Q: How does an antibody grip a surface where acidic side chains, which favor water, lie among aromatic and aliphatic ones, which favor burial? That is the problem at this site on the bacterial antitoxin HicB.

The target sequence: MIKYKGYIGHFTFDEKTNLFQGRVANTHDLITFQGKSVKETQQAFQDAIDEHLDWCKKYGKELQKPFSTGY

The starting antibody Fv: VH: EVQLVESGGGLVQPGGSLKLSCAASGFRFYSFEMNWVRQAPGKGLEWVARIGDQANGSDTYYADSVKDRFTISRDDSKNTAYLQMNNLKTEDTAVYYCARKAYTVGPGLRYWGQGTLVTVSS VL: QTVVTQEPSLTVSPGGTVTLTCGSSTGAITDGHPVNWVQQKPGQAPRGLIGSTSRSTSGTPARFSGSLLGGKAALTLSGVQPEDEAEYYCLLHGSDSWVFGGGTKLTVL

A: It must satisfy the charges while covering the nonpolar patches. All structures and outcomes here are computed, not measured. H: and L: mark the binder's heavy and light chains, and unprefixed residues are the target's. Numbering runs sequentially along each chain. Each mutant builds on the working design, the best so far.

Q: H:Ser31, in CDR-H1, rests against Gln34. With H:Ser31Asp, is binding tightened or loosened?

A: Loosened, by the look of the prediction. No reliable pose emerges, but another carboxylate may be unwelcome on this acidic surface.

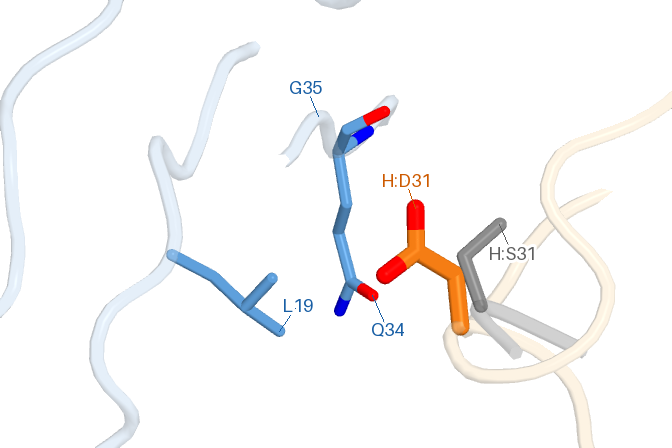
H:Ser31Asp overlaid on the earlier pose near Leu19 and Gln34, with the old side chain gray, the new one orange and target residues blue. In every panel, a dashed line is a polar contact in that particular model; the text counts only contacts that most of the models share.

Q: L:Thr57, in CDR-L2, has no steady contact. Should L:Thr57Ser be considered a downgrade?

A: No, the predicted move is essentially lateral. Serine makes no lasting contact either, and threonine stays.

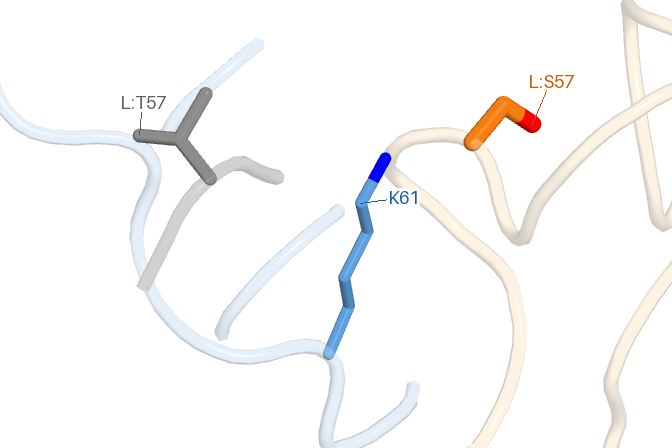
L:Thr57Ser near Lys61, with the old binder overlaid on the new pose.

Q: H:Arg28, in CDR-H1, forms a salt bridge with Asp47 and lies against Glu40, Gln43 and Ala44. Is binding preserved, improved or reduced following H:Arg28Asp?

A: Greatly reduced, in the prediction. The placement is uncertain, though Glu40 and Asp47 would plausibly repel aspartate.

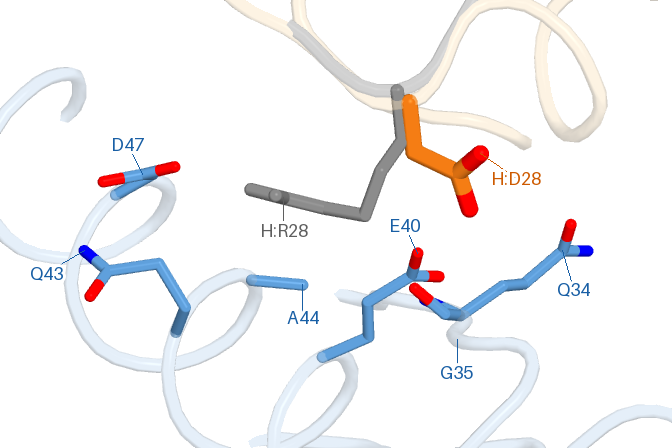
H:Arg28Asp overlaid on the earlier pose near Glu40 and Asp47.

Q: H:Val105, in CDR-H3, touches Leu30, and their backbones share a hydrogen bond. How does H:Val105Pro compare with the working design?

A: It is predicted to bind worse, with no dependable pose. Proline restricts the backbone and lacks an amide hydrogen, so it may distort the loop.

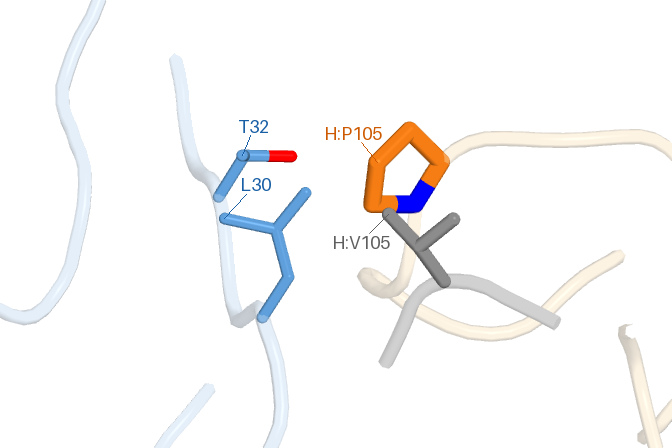
H:Val105Pro beside Leu30 and Thr32.

Q: H:Arg110, in CDR-H3, pairs with Asp54 and leans on Trp55. Is H:Arg110Phe worth synthesizing for tighter binding, together with H:Arg28His at Asp47's partner?

A: No, expect weaker binding. The geometry is unresolved; removing two salt bridges may hurt, but neither mutation can be singled out.

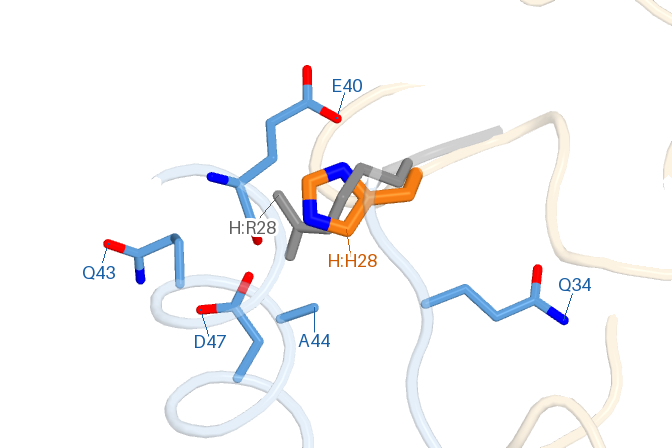
H:Arg28His overlaid on the earlier pose near Glu40 and Asp47.

Q: H:Tyr103, in CDR-H3, contacts Phe33, Asp47, Ala48 and Glu51. How does H:Tyr103Val affect the bound state, combined with H:Arg28Lys by Asp47 and H:Val105Thr by Leu30?

A: The modelled complex is strongly destabilized, leaving no trustworthy contacts. Losing the large ring is one possible cause among the three changes.

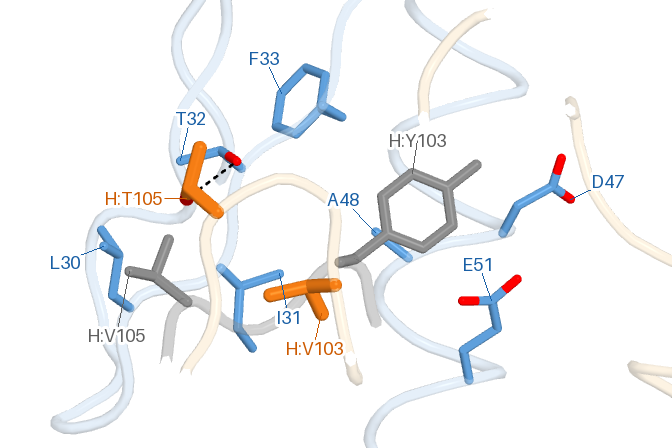
H:Tyr103Val and H:Val105Thr near Leu30, Phe33 and Glu51.

Q: L:Ser58, in CDR-L2, grazes Glu62. With L:Ser58Phe, plus H:Arg28Ser at the Asp47 salt bridge, is binding tightened or loosened?

A: Loosened considerably, the prediction suggests, and no clear pose forms. Serine may cover too little of the target's helix, although the phenylalanine could also interfere.

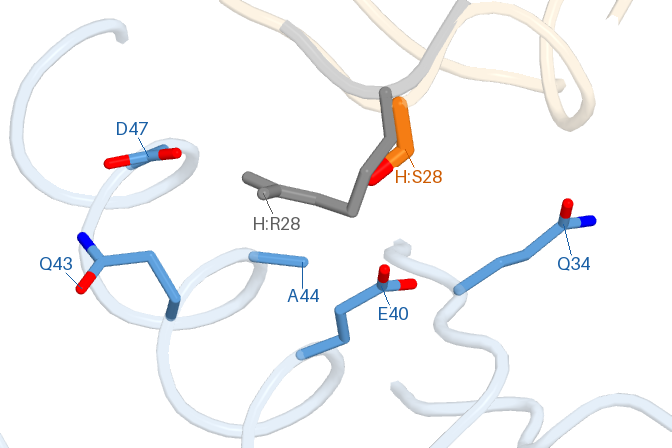
H:Arg28Ser overlaid on the earlier pose near Gln43, Ala44 and Asp47.

Q: H:Gln54, in CDR-H2, just brushes Lys36. Is H:Gln54Leu a downgrade when joined by H:Val105Pro at the Leu30 contact and the peripheral L:Thr57Ser?

A: Yes, a predicted downgrade. Its contacts are uncertain, but proline, unfavorable alone, is the likeliest cause.

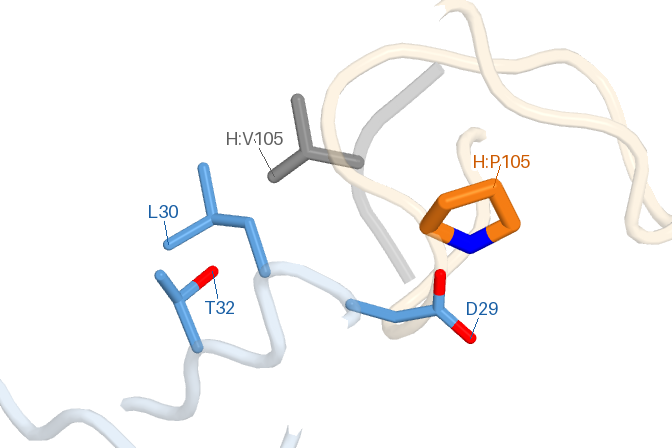
H:Val105Pro near Asp29, Leu30 and Thr32.

Q: H:Ala102, in CDR-H3, skims Glu51, while H:Arg110 holds Asp54 and Trp55. Is binding preserved, improved or reduced following H:Ala102Gly with H:Arg110Tyr?

A: Predicted binding is greatly improved, and this becomes the working design. The tyrosine lies against Glu51 and Trp55 and hydrogen-bonds to Asp54, while glycine still only skims Glu51. Elsewhere, H:Tyr103 gains a backbone hydrogen bond with Thr32, H:Thr104 bonds to His52, and L:Thr60 settles against Glu62. A ring with a hydroxyl seems suited to this aromatic, acidic patch, and glycine may let the loop adjust, but their contributions are not separated.

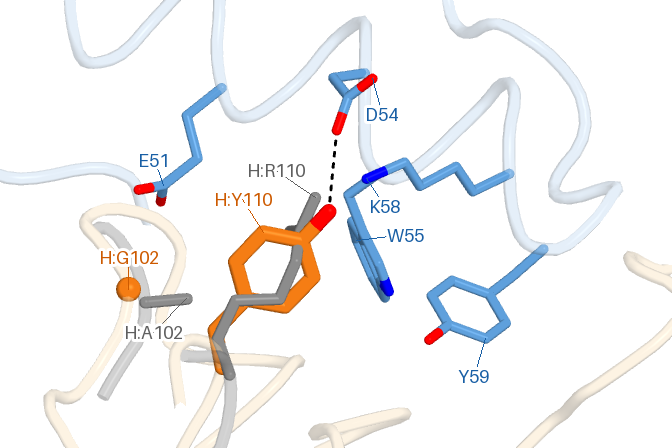
H:Arg110Tyr and H:Ala102Gly near Glu51, Asp54 and Trp55.

Q: H:Arg100, in CDR-H3, makes a salt bridge with Glu51. Is H:Arg100Tyr worth making for tighter binding?

A: No, it is expected to bind far worse. No convincing pose appears; Glu51, surrounded by binder residues, probably needs that positive partner.

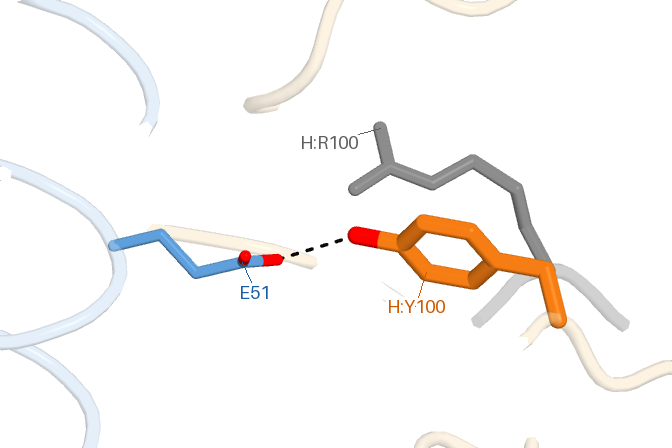
H:Arg100Tyr beside Glu51.

Q: H:Gly102 scarcely meets Glu51. How would you characterize the impact of H:Gly102Arg on the bound state?

A: It is severely destabilized in the prediction, with no settled arrangement. Despite its complementary charge, arginine may not fit here.

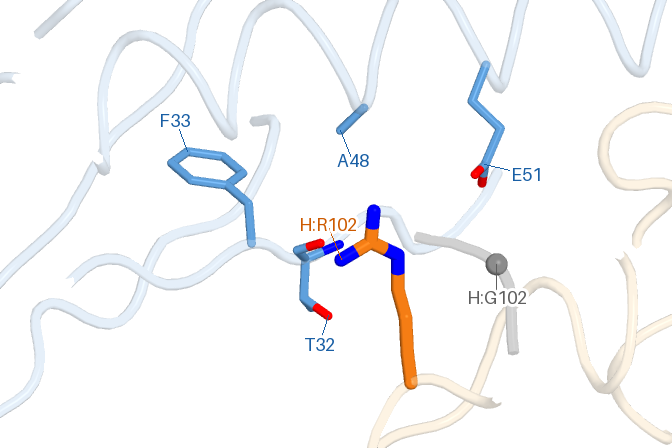
H:Gly102Arg overlaid on the earlier pose near Thr32, Phe33 and Glu51.

Q: H:Arg28 now contacts Ala44 and Asp47, and H:Gln54 brushes Lys36. H:Thr104 touches Asp29, Ile31 and Trp55 and bonds to His52. With H:Arg28Phe, H:Gln54Leu and H:Thr104Ser, is binding tightened or loosened?

A: Tightened, as modelled, and all three are carried forward. Phenylalanine lies along Glu40, Gln43 and Ala44, leucine reaches Leu19, and serine keeps only Ile31. H:Tyr30 adds contacts with Leu19 and Gly35, while H:Val105 lets go of Leu30. Better nonpolar packing may outweigh the lost polar bonds, though no single mutation can take the credit.

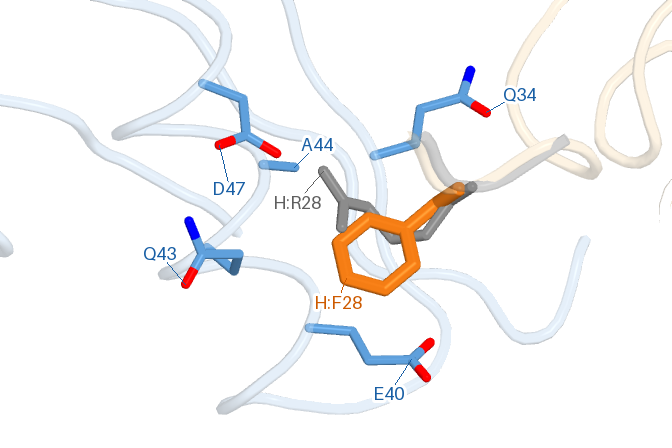
H:Arg28Phe near Glu40, Gln43 and Ala44.

Q: H:Tyr30 also hydrogen-bonds to Glu40 and the Lys36 backbone. H:Ala55 touches Thr17, and H:Pro107 touches Trp55. Is combining H:Tyr30Asn, H:Ala55Phe and H:Pro107Asn a downgrade?

A: Yes, a large predicted one, without a credible pose. The asparagines may give up useful ring contacts, or the phenylalanine may crowd its neighbors.

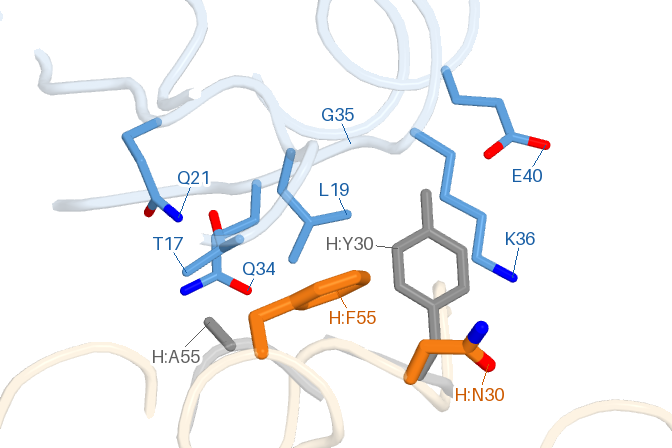
H:Ala55Phe and H:Tyr30Asn overlaid on the earlier pose near Thr17, Lys36 and Glu40.

Q: H:Tyr110 engages Glu51, Asp54 and Trp55. Following H:Tyr110His, how does the mutant compare with the working design?

A: Its computed binding is far worse. Histidine keeps only Trp55. H:Val105 regains Leu30, but H:Pro107 and L:Leu49 lose Trp55, and H:Tyr30 loses Leu19. The shorter side chain probably cannot span the patch as tyrosine does.

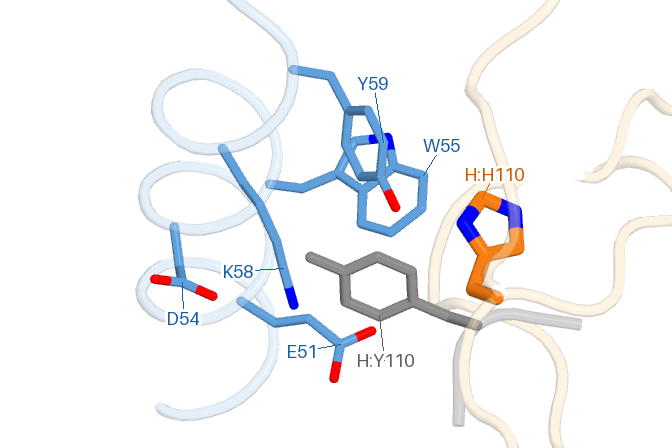
H:Tyr110His near Glu51, Asp54 and Trp55.

Q: H:Ala55 meets Thr17, while H:Tyr103 sits against Phe33 and the helix, its backbone paired with Thr32. Is H:Ala55Tyr with H:Tyr103Phe worth synthesizing?

A: No, predicted binding is much weaker. H:Tyr55 bonds to Asp14 and spreads over Thr17, Leu19, Gln21 and Gln34. H:Phe103 keeps its packing but loses the Thr32 bond, and L:Phe64 leaves Tyr59. Added bulk or the missing hydroxyl might shift the fit; the contacts do not settle which.

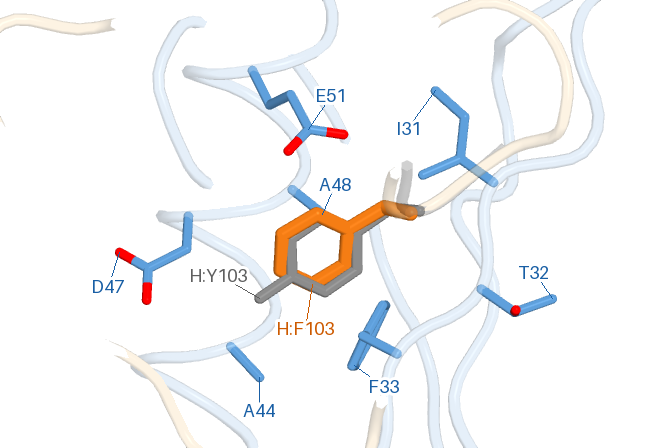
H:Tyr103Phe near Thr32, Phe33, Asp47 and Glu51.

Q: L:Pro34, in CDR-L1, makes no persistent target contact. What does L:Pro34Glu do to the bound state?

A: The prediction has it stabilized, and the mutation joins the working design. Glutamate has no regular target contact either. The framework's L:Arg47 no longer sits near the like-charged Lys58, which might help, but the contacts offer no firm explanation.

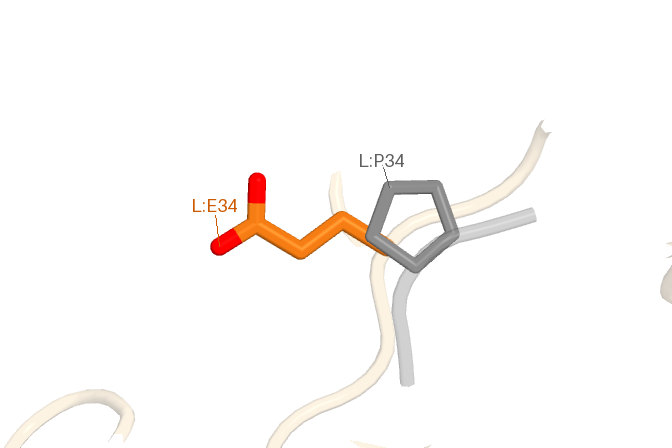
L:Pro34Glu, with no target residue close enough to draw.

Q: H:Tyr110 now touches Tyr59 as well as Glu51, Asp54 and Trp55, and H:Ala55 still meets Thr17. Is binding preserved, improved or reduced following H:Ala55Tyr with H:Tyr110Lys?

A: Sharply reduced, as computed. H:Tyr55 again spreads widely, but lysine retains only Glu51, and other contacts with Ile31, Trp55 and Tyr59 disappear. Losing the ring at H:110 probably matters, although H:Ala55Tyr may share the blame.

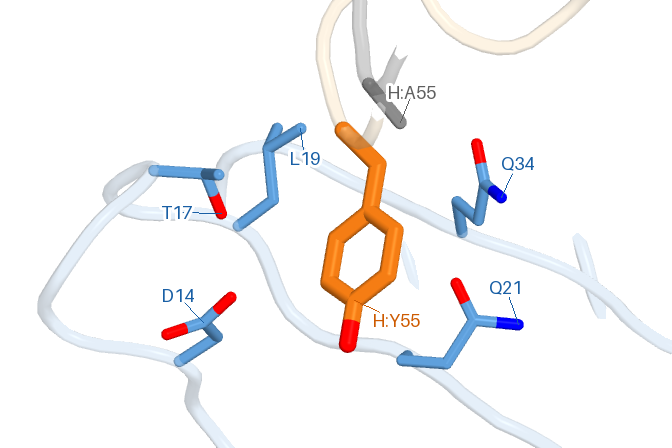
H:Ala55Tyr near Asp14, Thr17, Leu19 and Gln21.

Q: Which design comes out best overall?

A: The one carrying H:Arg28Phe, H:Gln54Leu, H:Ala102Gly, H:Thr104Ser, H:Arg110Tyr and L:Pro34Glu. Its interface is confidently modelled, and it is predicted to bind far better than the start.

Its sequence: VH: EVQLVESGGGLVQPGGSLKLSCAASGFFFYSFEMNWVRQAPGKGLEWVARIGDLANGSDTYYADSVKDRFTISRDDSKNTAYLQMNNLKTEDTAVYYCARKGYSVGPGLYYWGQGTLVTVSS VL: QTVVTQEPSLTVSPGGTVTLTCGSSTGAITDGHEVNWVQQKPGQAPRGLIGSTSRSTSGTPARFSGSLLGGKAALTLSGVQPEDEAEYYCLLHGSDSWVFGGGTKLTVL

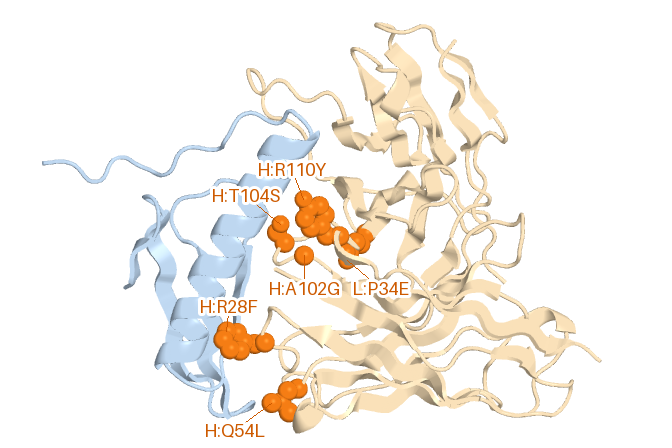
The final complex, with the target pale blue, the binder pale orange and side chains that differ from the start as orange spheres.

Q: So what does this target want from a binder?

A: The predictions favor aromatic packing around a well-placed positive charge. In CDR-H3, that means arginine at H:100 for Glu51, tyrosine at H:103 against Phe33 and the helix, tyrosine at H:110 spanning Asp54 and Trp55, and a small residue at H:102. H:Phe28, H:Tyr30 and H:Leu54 cover the area from Leu19 to Ala44, though their support comes from combined mutations. The light-chain framework adds contacts with Trp55, Tyr59 and Glu62.

The predictions disfavor aspartate at H:28 or H:31, tyrosine at H:100, arginine at H:102, proline at H:105 and histidine at H:110. Less certainly, they also count against lysine at H:110 and large rings at H:55, even when such a ring adds contacts.